Mutating a nanobody against endoribonuclease YoeB

The target is endoribonuclease YoeB: MKQSNWQVKMVRSARGDLKKVRQSYLRDTFSEILATLKTNPFEETQSFEKLTPPAAGKYSRRLNGQHRVVYKVDKAKQIVTILSLSAWPHYK

The starting nanobody, numbered sequentially along its chain: EVQLVESGGGLVQAGGSLRLSCAASGRTESLNEMGWFRQAPGKERTFVARIDLFFGKTYYADSVKGRFTISRDNAKNTVYLQMNSLKPEDTAIYYCAASKTFSNTNYFDYWGQGTQVTVSS

Backbone model:
Amino acid sequence: MKQSNWQVKMVRSARGDLKKVRQSYLRDTFSEILATLKTNPFEETQSFEKLTPPAAGKYSRRLNGQHRVVYKVDKAKQIVTILSLSAWPHYK
Amino acid sequence: EVQLVESGGGLVQAGGSLRLSCAASGRTESLNEMGWFRQAPGKERTFVARIDLFFGKTYYADSVKGRFTISRDNAKNTVYLQMNSLKPEDTAIYYCAASKTFSNTNYFDYWGQGTQVTVSS
């Protein structure tokens, strides 16, 4: 089953991280993750991981060896909300 | 609270070129995408082009691909639509649009008032 029409937004606190990513070697990797989130936020690529606790509905994808994109998904509205671009310790 | 102001419309002969501008003001830090739509008289508004404001990725309607180019000026929160090889069927009111989301859909949160483009044969 393909879900091809997701709205991706981000919390205000993550926008500073986005600016840093855009200006770094990570910009292409994040662009690929963003394309995946817009098409299927559950695609099993980019080291896709459902975070603990499962009921929180949070997921991550690898940006590099030290950083992950952390997001939550509202399936009913088909909205992905990016919570962090580098905040590993907050979600493990 | 985002305002979009289009400029650069006008009358041009078929085969000619025109460059539209859209300046965004207000709380523009929340914007992720901007784009252009057009509406001919009696027709529904249709997608023309859009650009991702952070990474510069562009998307075009098939009808304008290879002829139109969307671009941006990061310093001024401005996007442009360069329209080359214009045809009479390109005649429309061109609207700038902006969104607080990234998506594959043509839903946008903010709209300008439009600028008329008329292409004579």

All structures and effects on binding described here are computed, not measured.

1. The first variant carries p.Phe55Trp in the nanobody's CDR2 loop, and predicted affinity falls relative to the starting design. Tryptophan keeps the position aromatic while adding bulk, but neither molecule can be placed reliably on YoeB, so there are no trustworthy contacts to explain the loss.

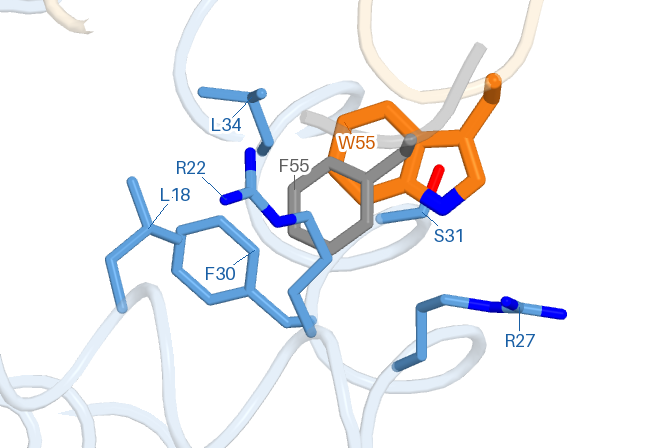
The p.Phe55Trp site, with the old side chain in gray, the new one in orange, and target residues including Leu18, Arg27 and Phe30 in blue. Each close-up shows one of several predicted models, with close polar atoms joined by dashes; the discussion ignores those that don't recur across predictions.

2. In CDR1, p.Asn32Gln is predicted to diminish binding. Glutamine offers the same amide group as asparagine on a side chain one carbon longer. How the nanobody docks is still uncertain, which leaves the cause open.

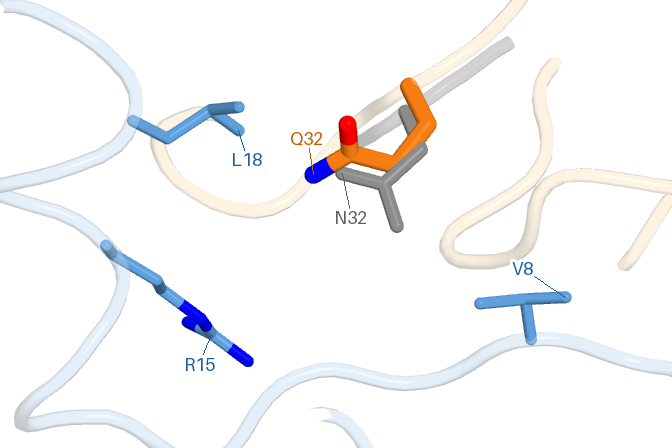
The p.Asn32Gln mutation with target Val8, Arg15 and Leu18.

3. With p.Phe55Pro in CDR2, the modelled interaction gets weaker. Proline removes a large aromatic surface and restricts the loop's backbone. Either could matter, but without a dependable model of the complex they cannot be told apart.

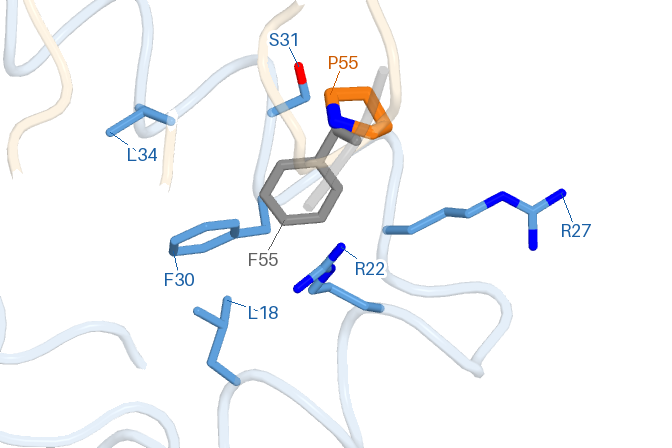
The p.Phe55Pro mutation with target residues including Leu18, Arg27 and Phe30.

4. Predicted binding is also weaker with p.Asp52Tyr, which trades a small acidic side chain in CDR2 for a large, neutral ring. Again no reliable binding mode emerges to suggest why. The starting design remains the running best.

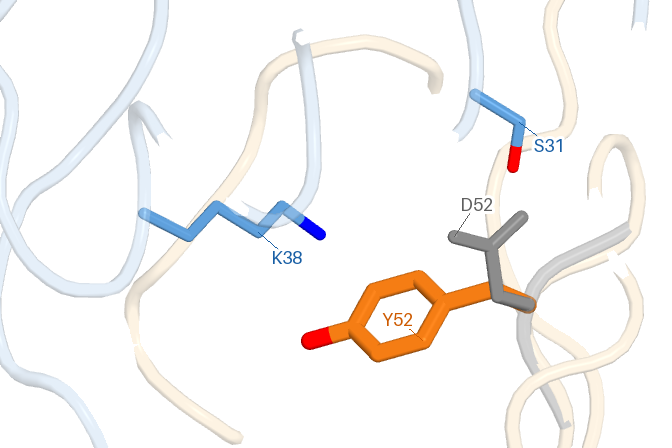
The p.Asp52Tyr mutation with target Ser31 and Lys38, the old nanobody overlaid on the new pose.

5. Two CDR1 mutations arrive together, p.Glu29Asp and p.Asn32Leu, and predicted affinity rises sharply. The nanobody now takes up a well-defined position, with its Asp29 grazing target Arg15 and its Leu32 lightly touching target Val8, Lys9 and Met10. A hydrophobic leucine may suit the valine and methionine better than a polar amide does. Still, these contacts are faint for so large a gain, and this variant alone cannot divide the credit. Both mutations are carried forward.

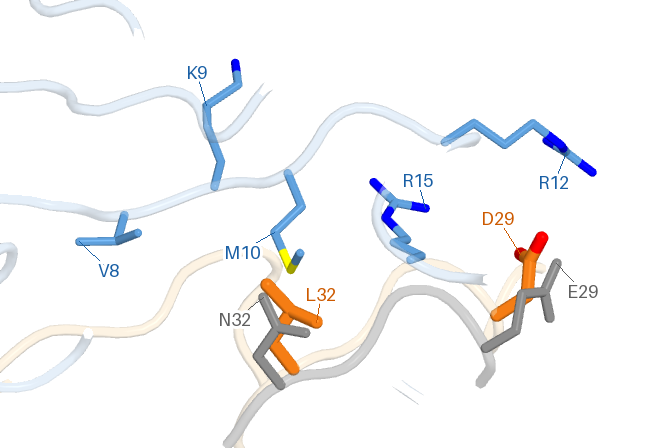
The p.Glu29Asp and p.Asn32Leu mutations with target Val8, Lys9, Met10, Arg12 and Arg15.

6. In CDR3, p.Thr101Tyr is predicted to boost binding. The threonine hydrogen-bonds to target Gln7 and rests against Gln7 and Val8. Tyrosine gives up that bond but reaches further, covering target Gln7, Val8, Lys9 and Ile79, while nanobody Ser103 loses its contact with target Gln7. A broad ring lying along this strand of YoeB seems to be worth more than the interactions it costs. Tyr101 joins the running best.

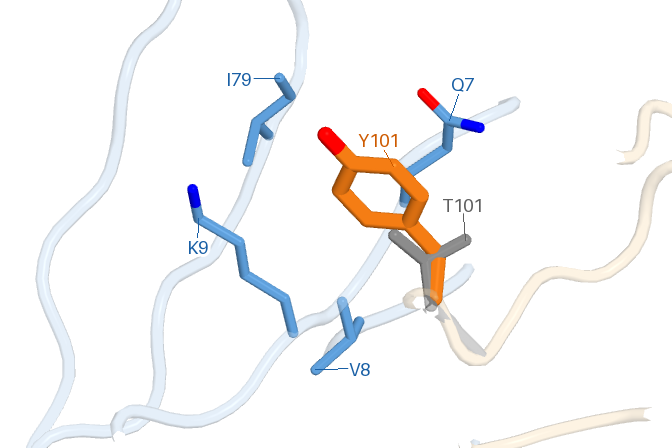
The p.Thr101Tyr mutation with target Gln7, Val8, Lys9 and Ile79.

7. Predicted affinity is essentially unchanged by p.Ser30Asp in CDR1. Serine only brushes target Arg15, whereas aspartate forms a salt bridge with target Arg12 and a backbone hydrogen bond to Arg15. The charges are complementary, but pulling charged groups away from water has a cost, which may cancel the benefit here. The running best keeps Ser30.

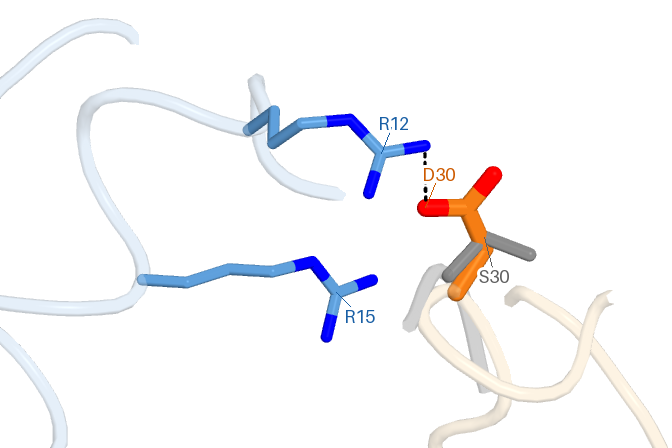
The p.Ser30Asp mutation with target Arg12 and Arg15.

8. The CDR2 mutation p.Leu53Lys makes the modelled interaction weaker. Leucine has a marginal contact with target Arg22, and lysine finds no lasting partner, although nanobody Phe55 picks up a contact with target Ser31. One plausible reading is that another positive charge is unwelcome near this arginine-rich surface. Leu53 stays.

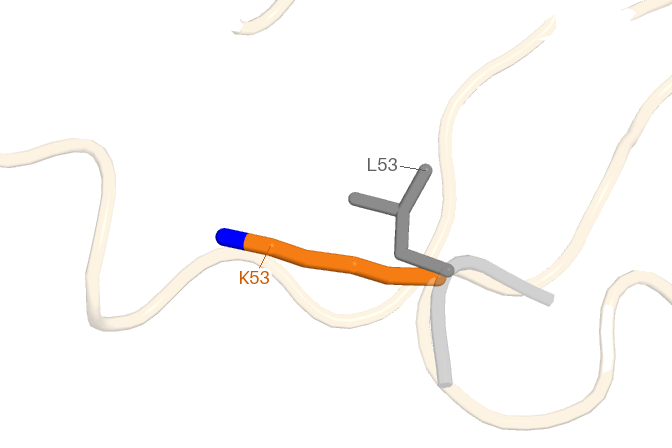
The p.Leu53Lys mutation, with no target residue near enough to be drawn.

9. With p.Ser99Arg in CDR3, predicted binding is stronger. Neither side chain makes sustained contact with YoeB, and nanobody Tyr101 actually stops packing against target Val8, so the contacts do not explain the gain. An indirect effect on the shape of the loop is possible. Arg99 is carried forward.

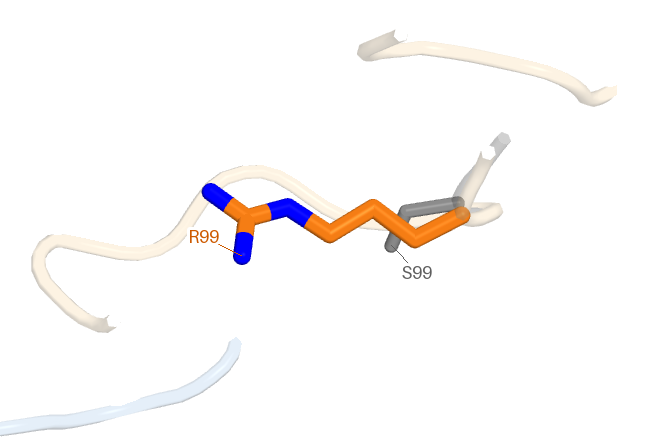
The p.Ser99Arg mutation, with no target residue close enough to appear.

10. Predicted affinity falls steeply with p.Tyr101Ile in CDR3. In the running best, the tyrosine lies against target Gln7 and Lys9; with isoleucine, the nanobody can no longer be placed with confidence. Hydrophobicity alone appears insufficient, perhaps because a shorter, branched side chain cannot offer those long polar residues the flat face of a ring. The mutation is dropped.

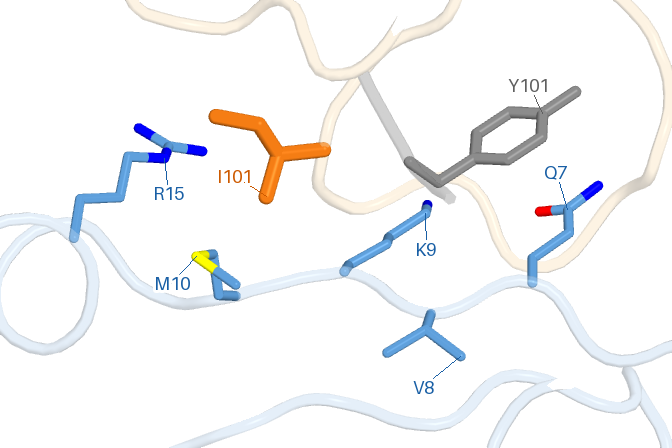
The p.Tyr101Ile variant laid onto the earlier design's pose, with target residues including Gln7, Val8 and Lys9.

11. At the same position, p.Tyr101Val is predicted to diminish binding greatly. The tyrosine's packing against target Gln7 and Lys9 again gives way to an uncertain binding mode. Threonine, much like valine in shape, supports a defined complex in an earlier design, but it has a hydroxyl and hydrogen-bonds to target Gln7. This suggests that the site likes some polarity as well as reach. Tyr101 is retained.

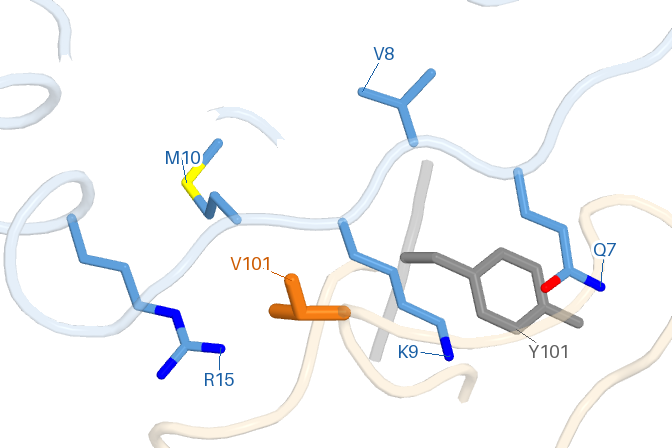
The p.Tyr101Val variant laid onto the earlier design's pose, with target residues including Gln7, Val8 and Lys9.

12. Combining p.Phe54Leu in CDR2 with p.Thr105Asp in CDR3 leaves the modelled interaction about as strong as before. Like phenylalanine, the leucine sits against target Leu18 and makes a backbone hydrogen bond to target Arg22. The aspartate only skims target Asn5, where threonine packs more closely. An aromatic ring seems dispensable at nanobody position 54, though the two mutations could be offsetting each other. Neither is kept.

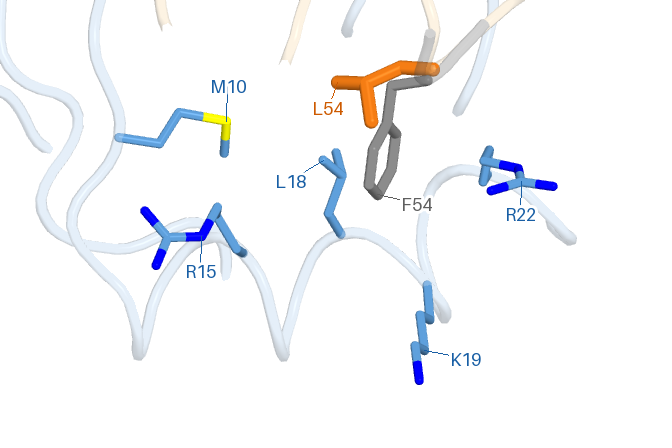
The p.Phe54Leu mutation with target residues including Leu18, Lys19 and Arg22.

13. The mutation p.Phe55Trp returns, now on the current running best, and predicted affinity falls. This time the contacts can be read: phenylalanine nestles among target Leu18, Arg22, Arg27 and Phe30 and makes a backbone hydrogen bond to Arg27. Tryptophan preserves all of this except the packing against target Arg22. The larger double ring probably fits this helical patch less neatly, and Phe55 stays.

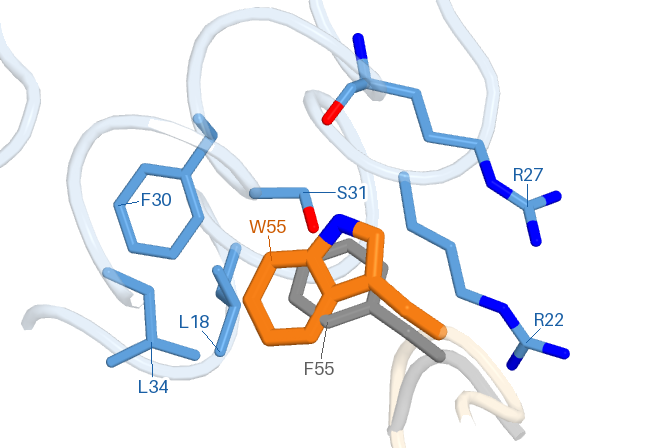
The p.Phe55Trp mutation with target residues including Leu18, Arg22, Arg27 and Phe30.

14. With p.Phe55Leu, predicted binding hardly changes. Leucine retains the backbone hydrogen bond to target Arg27 and the contact with target Phe30. It gives up packing against target Leu18, Arg22 and Arg27, and meets Ser31 instead. The patch apparently accommodates a smaller hydrophobic side chain more readily than a larger one. The running best is unchanged.

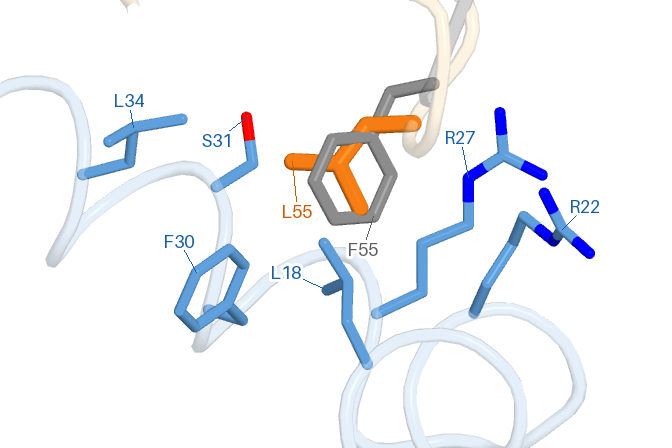
The p.Phe55Leu mutation with target residues including Arg27, Phe30 and Ser31.

15. The reversion p.Asp29Glu restores an original CDR1 residue, and predicted affinity holds about level. Aspartate lies at the fringe of target Arg12 and Arg15, while glutamate makes a backbone hydrogen bond to Arg15. Since either acid serves, the large gain in variant 5 probably owes more to p.Asn32Leu, although other positions have changed since then. Asp29 remains in place.

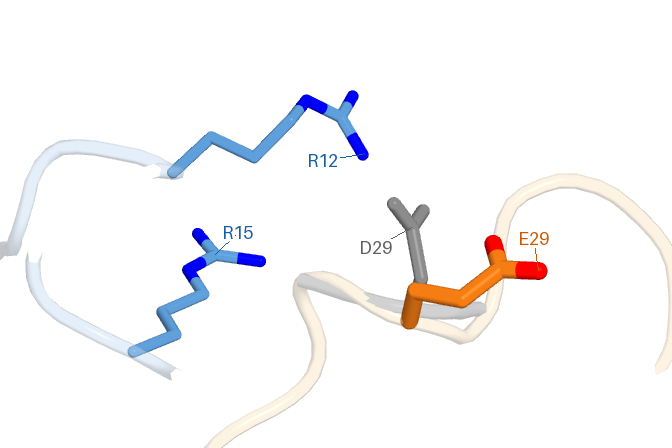
The p.Asp29Glu mutation with target Arg12 and Arg15.

16. In CDR3, p.Asn104Trp makes the modelled interaction much weaker. Asparagine tucks against target Lys38, but the tryptophan variant has no reliable position on YoeB. A likely explanation is that this part of the loop lies too close to the target to make room for so bulky a side chain. Asn104 is kept.

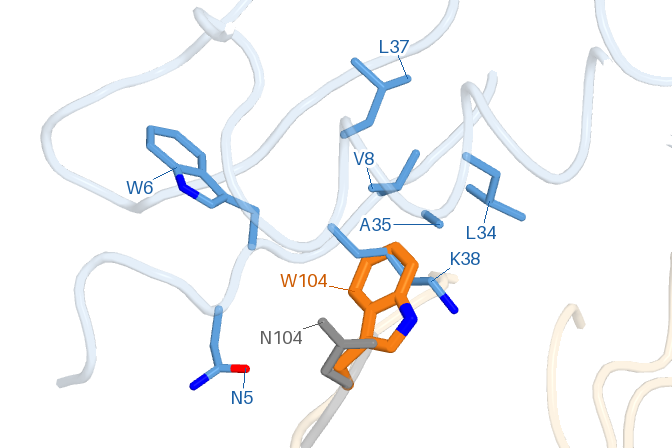
The p.Asn104Trp variant laid onto the earlier design's pose, with target residues including Trp6, Leu34 and Lys38.

17. Predicted binding is far weaker with p.Ser30Phe in CDR1. The serine's light touch on target Arg15 disappears, phenylalanine finds no stable contact, and the whole nanobody shifts. Its Phe54 loses the backbone hydrogen bond to target Arg22, and its Tyr101 comes away from target Lys9. The shift also separates nanobody Arg72 from the like-charged target Arg22, but any relief is evidently too small. Given that aspartate is tolerated here, hydrophobic bulk is the likely problem. Ser30 stays.

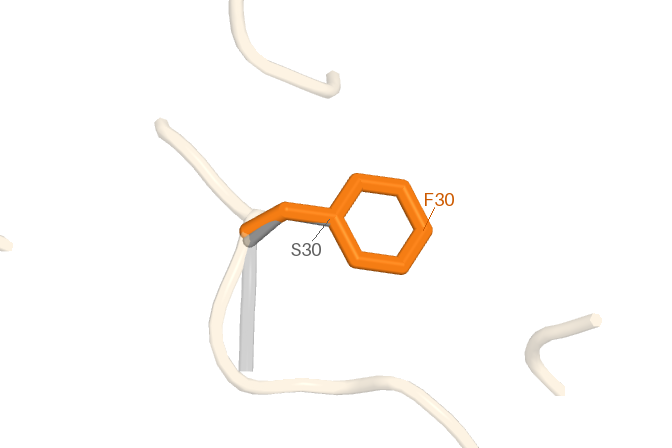
The p.Ser30Phe mutation, with the old nanobody overlaid on the new pose and no target residue near enough to be drawn.

18. Together, the CDR3 mutations p.Ser103Thr and p.Asn104Gly are predicted to diminish binding severely. In the running best, Ser103 brushes target Trp6 and Lys38, and Asn104 leans on that same lysine. With both replaced, the docking becomes uncertain. Threonine adds a branch, while glycine removes a side chain and loosens the backbone, so either or both could unsettle the loop. Neither is carried forward.

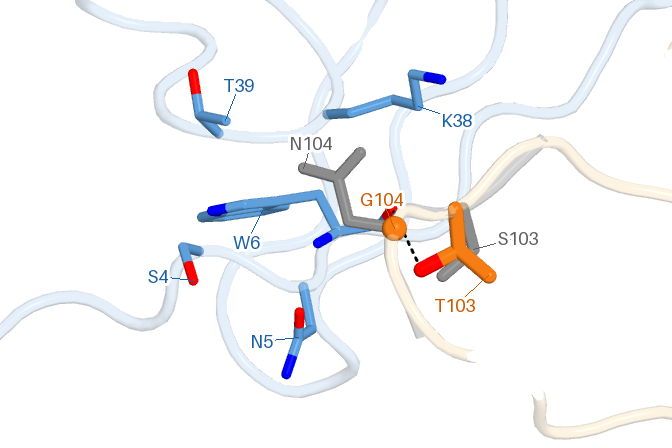
The p.Ser103Thr and p.Asn104Gly mutations with target residues including Asn5, Trp6 and Lys38.

19. When p.Phe54Tyr in CDR2 is paired with p.Phe102Asp in CDR3, predicted affinity falls dramatically. Nanobody Phe54 ordinarily engages target Leu18 and Arg22, while Phe102 packs against target Val8, Leu34 and Lys38 and shares a backbone-to-backbone hydrogen bond with Val8. The variant has no dependable binding mode. Putting a charge into that largely hydrophobic site looks more disruptive than adding a hydroxyl at position 54, but the two are not tested separately. Both are discarded.

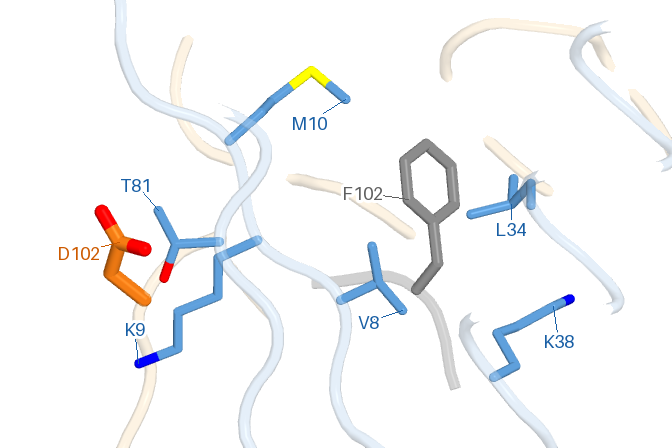
The p.Phe102Asp mutation, with the variant laid onto the earlier design's pose and target residues including Val8, Leu34 and Lys38.

The overall best design is variant 9, which carries p.Glu29Asp, p.Asn32Leu, p.Ser99Arg and p.Thr101Tyr. Its predicted binding is far stronger than that of the starting design, and its interface is modelled with confidence.

Its sequence is: EVQLVESGGGLVQAGGSLRLSCAASGRTDSLLEMGWFRQAPGKERTFVARIDLFFGKTYYADSVKGRFTISRDNAKNTVYLQMNSLKPEDTAIYYCAARKYFSNTNYFDYWGQGTQVTVSS

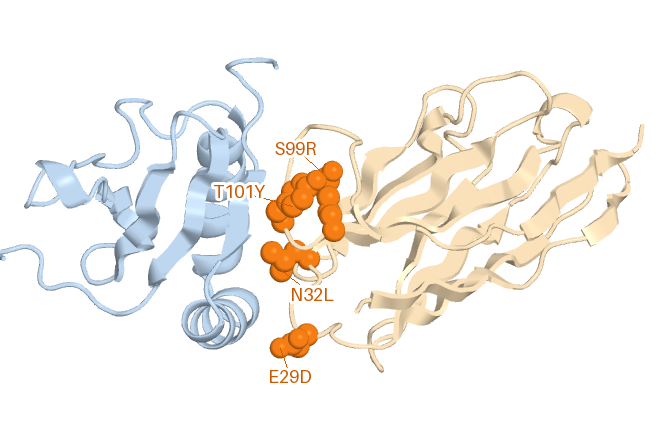
The whole final complex, with YoeB in pale blue, the nanobody in pale orange and the side chains that differ from the start as orange spheres.

Against YoeB, the predictions favor a nanobody that covers two neighboring patches. On the target's helices, CDR2 supplies hydrophobic packing and backbone hydrogen bonds: Phe54 meets target Leu18 and Arg22, and Phe55 sits among target Leu18, Arg22, Arg27 and Phe30. Phenylalanine or leucine suits position 55, whereas tryptophan and proline fare worse. Leucine also appears acceptable at 54.

Along the target strand from Gln7 to Lys9, the predictions favor aromatic residues in CDR3. Tyrosine is the best of the residues tried at 101, and Phe102 bridges target Val8 to Leu34 and Lys38. The small, polar nanobody residues Asn104 and Thr105 complete this patch against target Lys38 and Asn5. Leu32 and Arg99 in the nanobody also look worth keeping, despite making little or no direct contact.

The changes to avoid in the nanobody are isoleucine or valine at 101, large aromatic residues at 30 or 104, lysine at 53, and the paired mutations that remove Phe102 or Asn104. Although this face of YoeB is rich in positive charge, adding acidic residues brings no predicted gain, and the best design even leaves its framework Arg72 close to target Arg22. In these predictions, well-fitted packing seems to count for more than matching charges.